# A helical minibinder against a YmaF family protein

The binder covers a group of strands and their neighboring loops on a YmaF family protein from Bacillota. This surface mixes tyrosines and aliphatic side chains with several charged residues, notably arginines. The 68-residue binder faces it with helix 1, helix 3 and the loop before helix 3.

Target sequence, possibly one domain of the protein: MEEIIMGKKYCEEKCQNPYYHVHSYAIYTQVDDCHRHIIRGVTSPAPDTPGHKHDFEGTTSCNEGHTHCYHGCTEKPKYMCNGHIHDFCGKTSCDEGHKHRYQGTTDRDRRSFCR

Starting binder: LTREEAREMADAMMPDMPAEDKDRLVDTVMRRFEAAGIGPDADANNAEVQRMAILIMSDEYDEWLARQ

Computed backbone of the complex, before any changes:
């Protein structure tokens, strides 16, 4: 029983490429200084392993004549019947004397061949 | 979530989708929000609001891709 379970588990890990995937996102920042920005992008690829996370980075939309930079790491996956999503949050860079908080949820995973 | 906000999110998320198809996608988002009792005053930064909008848009986009 244990040998079969361990053998199957080990063999599957050895014989299969990990499922590498990315997530898209598109959300509004919180309002600060009487305006907001859109954060949109695609996360770094990651394998679908227990507790995996994705890095993300980018530049916000240009609003009120400026942009902000952002970067961070998502939360662990939240699985659903047709894939998984990740929550994320953070603060933008300080530009024009202010920054914006943001929080959001990614789109479902999509296979990536970048690894 | 207003229709204008949903359209701006769709434009950001799906730049390859034609405007007419995005209009229909946004119509679906607004109908599902109305059915769920979520009106235009709902905060676009609320996590539940964002998740619902993103997942509906993702489903509609996947269906659109399958027809291409």

All structures and changes in binding described here are computed, and none has been checked by measurement. Each design is made from, and compared with, the current lead, initially the starting binder. Residues belong to the binder unless labeled as the target's.

## A44K/R51M

Loop residue A44 rests on target Y28. R51, in helix 3, forms a salt bridge with target D87 and lies against target I85 and T105, near the like charge of target K78. The design ranks far lower, and no reliable complex emerges. Losing the salt bridge may contribute, as may crowding from the lysine.

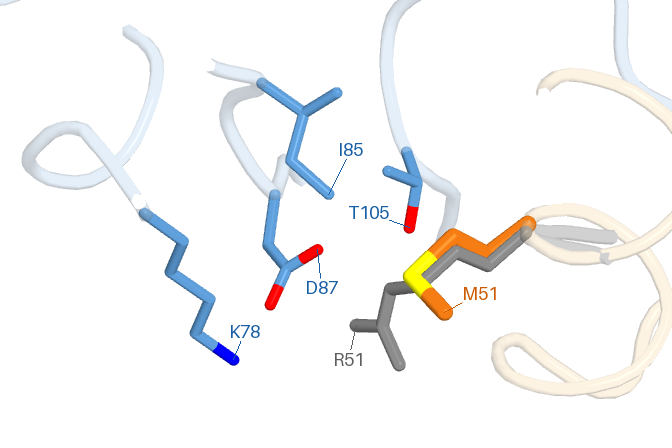
R51M overlaid on the earlier pose near target K78, I85, D87 and T105, with the old side chain gray, the new one orange and target residues blue. Dashes in these pictures mark polar contacts in a single prediction; the discussion ignores those that don't recur across predictions.

## M13I/Y61M

M13, in helix 1, contacts target A26 and D107, while Y61, in helix 3, only grazes target R110. Predicted affinity is essentially unchanged, so the current lead stays. I13 keeps only the A26 contact, and M61 settles against target R110. Elsewhere, E5's packing against target R36 and A12's backbone hydrogen bond to target R40 disappear. Gains and losses may cancel.

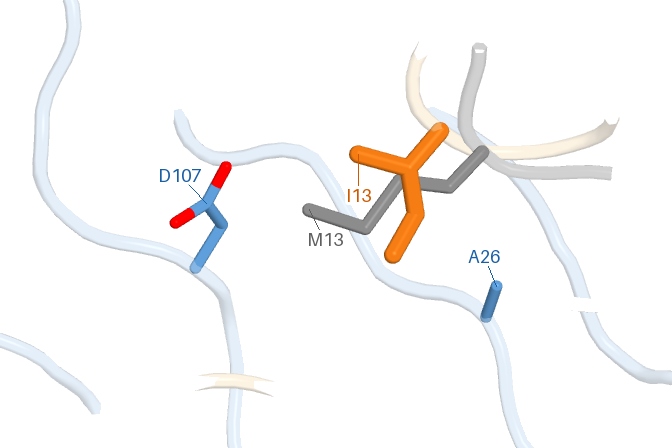
M13I beside target A26 and D107.

## E8R/M9L

In helix 1, E8 hydrogen-bonds to target Y28 and leans on it and target I38. M9 brushes target A26 and Y28. Predicted affinity falls steeply, and the binder's placement becomes uncertain. Charge reversal near target R36 is a plausible cause, though M9L is not tested separately.

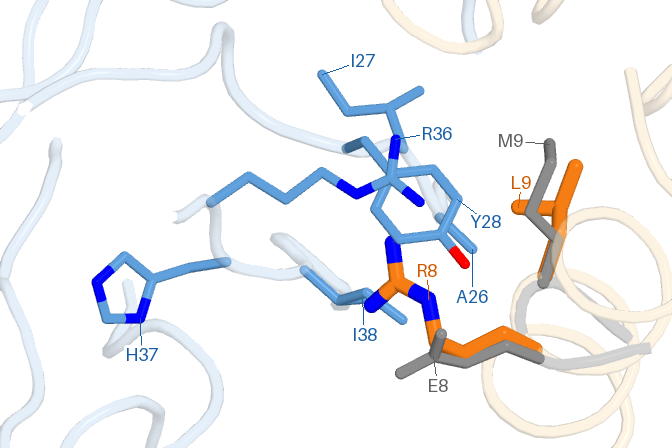
E8R/M9L overlaid on the earlier pose near target A26, Y28, R36 and I38.

## A44P/E63A

A44 touches target Y28, whereas E63, in helix 3, has no lasting target contact. This pair ranks far lower and lacks a dependable binding mode. Proline restricts the loop backbone and alanine removes a charge, but the contacts do not explain the drop.

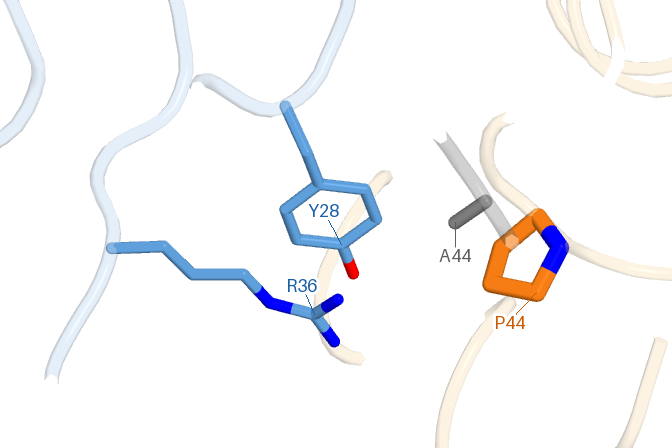
A44P beside target Y28 and R36.

## E5L/S58N

E5, in helix 1, lies against target Y28 and R36 and forms a salt bridge with the arginine. S58, in helix 3, hydrogen-bonds to target D107, R108 and R110. The design is predicted to bind much more weakly, with no trustworthy pose. Leucine cannot form the salt bridge, and asparagine may fit poorly in the serine's place.

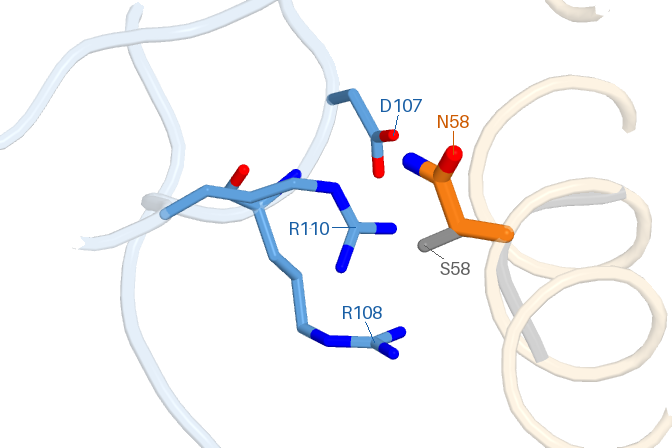
S58N overlaid on the earlier pose near target D107, R108 and R110.

## N45T/S58N

Loop residue N45 contacts target Q30 and makes a backbone hydrogen bond with target Q103, while S58 bonds to the target's D107–R110 loop. Predicted affinity falls sharply and the docking is unresolved. S58N is shared with the previous design, which casts suspicion on it without isolating it.

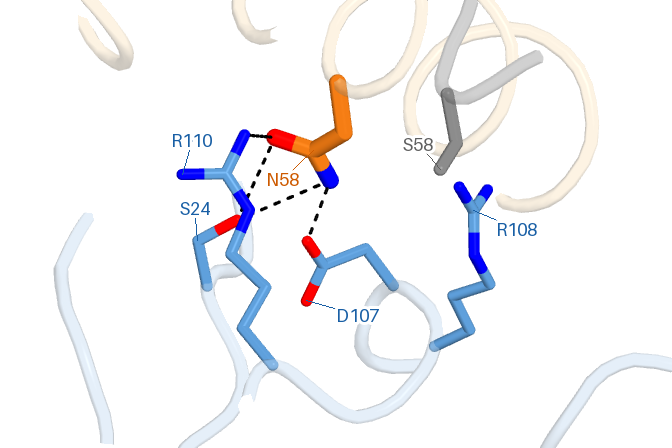
S58N with target S24, D107, R108 and R110.

## E5K/R51I

E5 and R51 form salt bridges with target R36 and D87, respectively. Replacing both ranks far lower and leaves the complex ill-defined. Neither new residue can keep its predecessor's ion pair, and K5 would probably repel target R36.

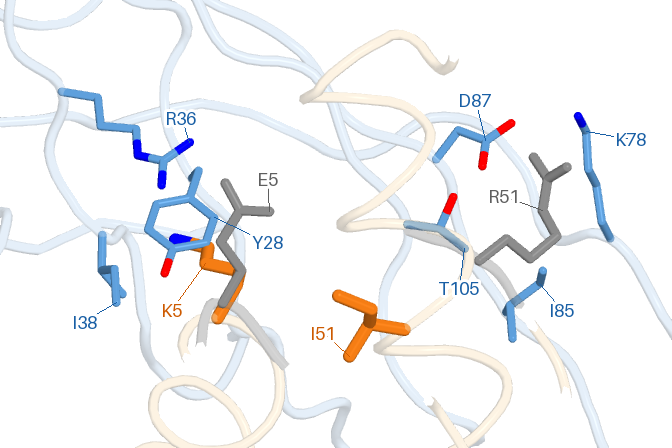
E5K/R51I overlaid on the earlier pose near target Y28, R36, I85 and D87.

## I54Q/D59G

In helix 3, I54 sits against target D107, and D59 forms a salt bridge with target R108. The design ranks lower, though less severely than the preceding one, and its pose is unreliable. Glycine removes the acid and may loosen the helix, while glutamine makes a nonpolar position polar.

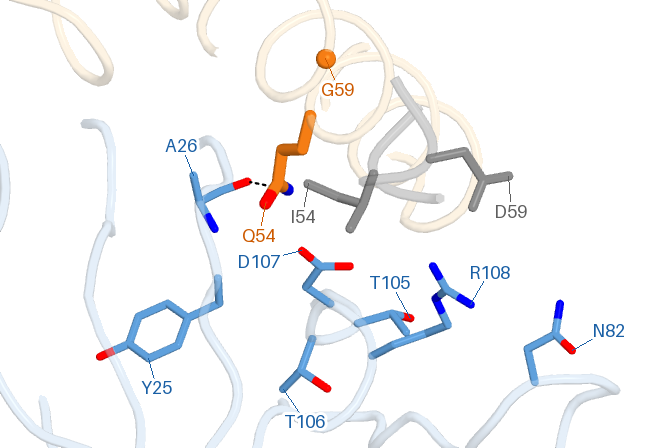
I54Q/D59G with target Y25, A26, D107 and R108.

## V26I/A44P

V26, in helix 2, makes no consistent target contact, and A44 rests on target Y28. Predicted affinity falls, with no convincing placement of the binder. The larger isoleucine might disturb the binder's own packing, but the contacts cannot assign a cause.

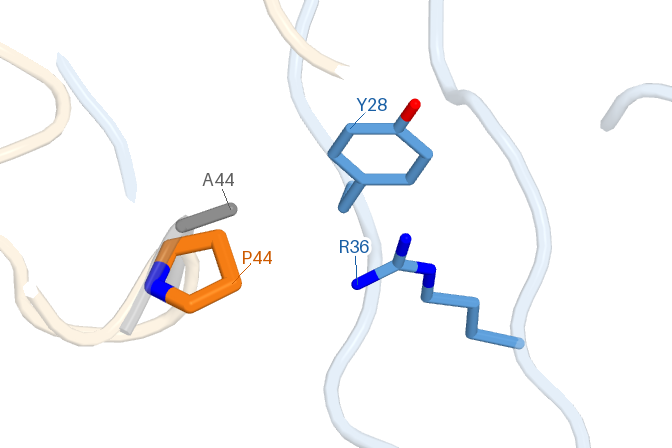
A44P overlaid on the earlier pose near target Y28 and R36.

## A12Q/S58Q

A12, in helix 1, lies against target R40 and makes a backbone hydrogen bond with it. S58 bonds to target D107, R108 and R110. With glutamine at both positions, the design ranks far lower and cannot be docked with confidence. Both substitutions enlarge small residues close to the target, so crowding is plausible.

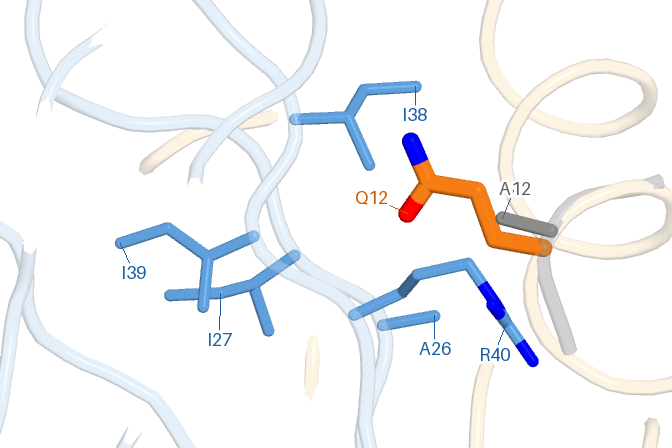
A12Q overlaid on the earlier pose near target I27, I38 and R40.

## A47L/S58D

A47, early in helix 3, lightly touches target Q103 and T105, while S58 supplies hydrogen bonds to the target's D107–R110 loop. Much weaker binding is predicted, and the pose is in doubt. Aspartate might suit the target arginines, but it would also approach target D107. Every replacement of S58 so far accompanies a large drop, which suggests that the small hydroxyl matters.

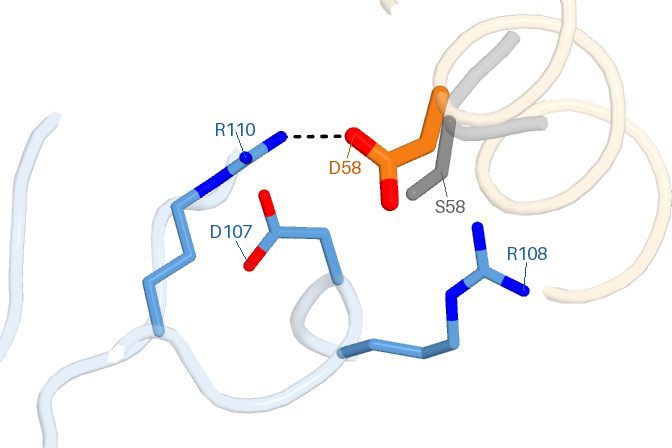
S58D beside target D107, R108 and R110.

## E8Q/Q50A

E8 hydrogen-bonds to target Y28. Q50, in helix 3, contacts target I27 and hydrogen-bonds to the backbone of target Q103. The pair ranks far lower, without a credible bound arrangement. Alanine cannot make the side-chain hydrogen bond and glutamine lacks E8's charge, so either loss could matter.

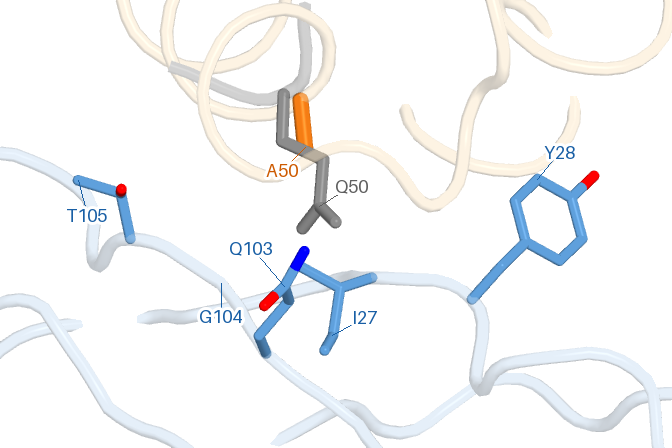
Q50A overlaid on the earlier pose near target I27, Y28 and Q103.

## E5K/E8P

E5 and E8 both lie against target Y28, with E5 also paired to target R36. Predicted affinity drops a long way, and the binder has no well-supported position. Lysine reverses a complementary charge, and proline probably distorts helix 1 as well as removing E8's hydrogen bond.

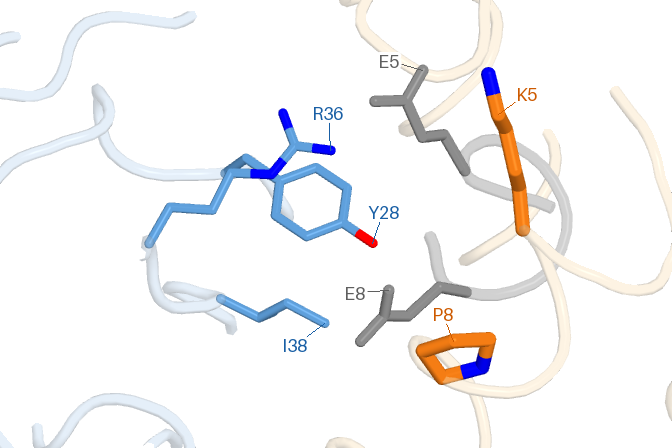
E5K/E8P with target Y28, R36 and I38.

## N45S/I54M

N45 contacts target Q30 and Q103, and I54 touches target D107. This design ranks higher and becomes the current lead.

S45 hydrogen-bonds to the backbone of target T29, and it both touches target Q30 and makes a backbone hydrogen bond with it. M54 keeps the D107 contact and reaches target Y25 and A26. Nearby, A47 now rests on target Q103, and Q50 bonds to the backbone of target Y28. A compact loop residue and a longer, flexible nonpolar side chain may seat the binder better, though their contributions cannot be separated.

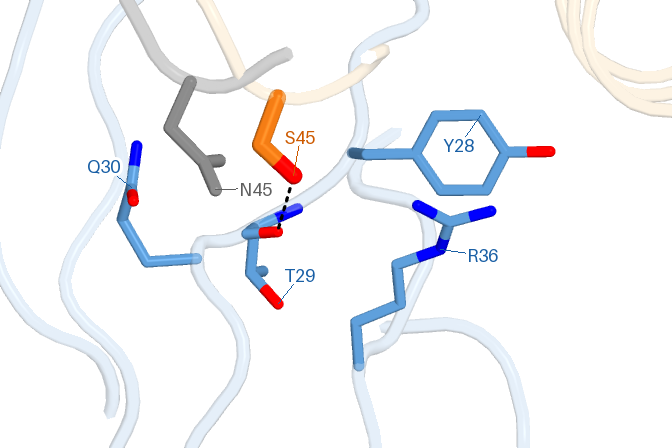
N45S beside target Y28, T29, Q30 and R36.

## T2S/N46S

T2 and N46 are loop residues with no persistent target contact. Against the new lead, predicted affinity falls sharply. Neither serine engages the target, but hydrogen bonds vanish elsewhere: S45 to target T29, R51 to target T105 and S58 to target R108. The effect appears indirect, perhaps through altered support for the starts of the helices.

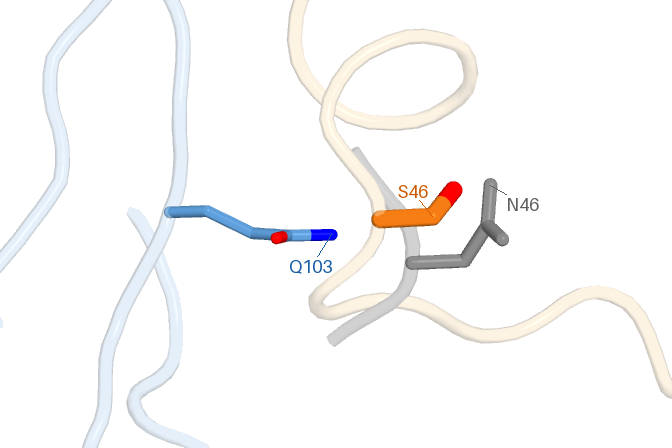
N46S near target Q103.

## A44P/Q50N

A44 rests on target Y28. Q50 contacts target I27 and bonds to the backbones of target Y28 and Q103. The design is predicted to bind more tightly and takes over as the current lead.

P44 retains the Y28 contact, and S45 joins it there. N50 still touches target I27 but bonds to the backbones of target A26 and T105 instead. S45 and R51 lose their hydrogen bonds to target T29 and T105, and M54 leaves target D107. The shorter amide may suit the strand backbones better. A44P also appears in two lower-ranking designs, so its effect may depend on the surrounding residues.

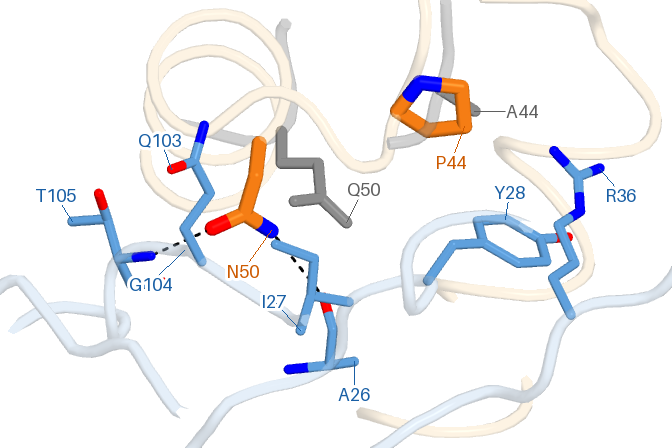
A44P/Q50N with target A26, I27, Y28, Q103 and T105.

## M13L/A47L

In the current lead, M13 contacts target D107 and A47 contacts target Q103. Predicted affinity rises greatly, and both substitutions are kept.

L13 lies along target S24, Y25 and A26, while L47 covers target D87, Q103 and G104. N50 loses its bond to target A26. Broader packing against the strands probably outweighs that loss, although neither leucine is tested alone. The result also suggests that S58D, or the earlier background, explains the drop with A47L/S58D.

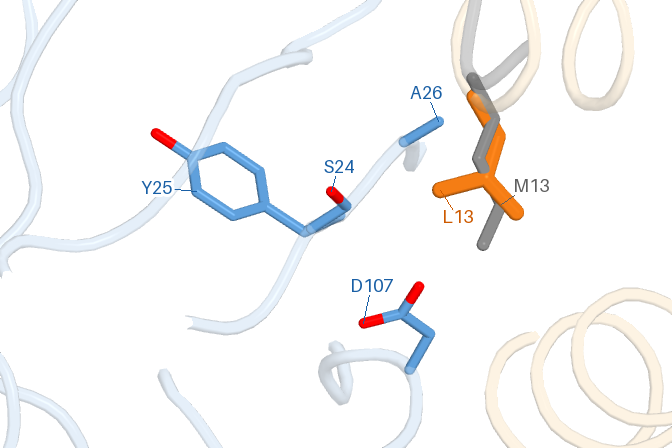
M13L beside target S24, Y25, A26 and D107.

## The final binder and what the target favors

The best design overall carries M13L/A44P/N45S/A47L/Q50N/I54M. It ranks far above the starting binder, and its interface is modelled with confidence.

Final binder: LTREEAREMADALMPDMPAEDKDRLVDTVMRRFEAAGIGPDADPSNLEVNRMAMLIMSDEYDEWLARQ

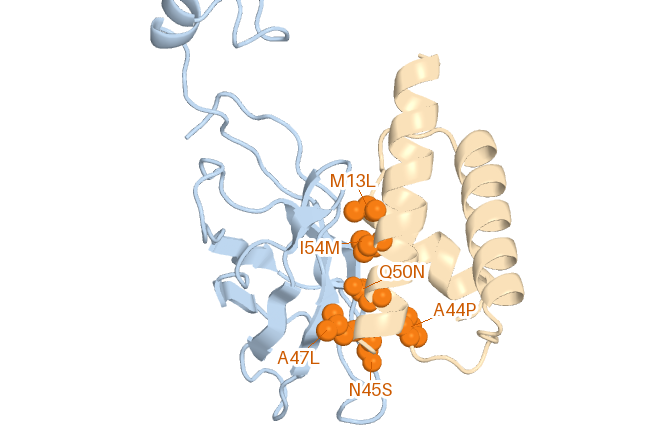
The whole final complex, with the target pale blue, the binder pale orange and side chains that differ from the start as orange spheres.

The predictions favor nonpolar packing over the target's strands: L13 along target S24–A26, L47 over target Q103 and G104, M54 against target A26 and T105, and L55 against target M80. Target Y28 is a hub, surrounded by E5, E8, M9 and the compact loop residues P44 and S45. A short amide at position 50 reaches the backbone of target T105.

Around this packing, the models favor complementary charges: E5 for target R36, R51 for target D87, D59 for target R108, and D62 for target R108 and R110. Small residues appear to suit position 12, against target R40, and position 58, where serine bonds to target R108.

The predictions argue against removing or reversing the charges at positions 5, 8, 51 and 59, enlarging A12 or S58, and putting proline or glycine within the contacting helices. Even changes at T2 and N46, which lack lasting target contacts, can be costly. Because every substitution is tested in a pair, these preferences are inferences about combinations, and no single residue's contribution is established.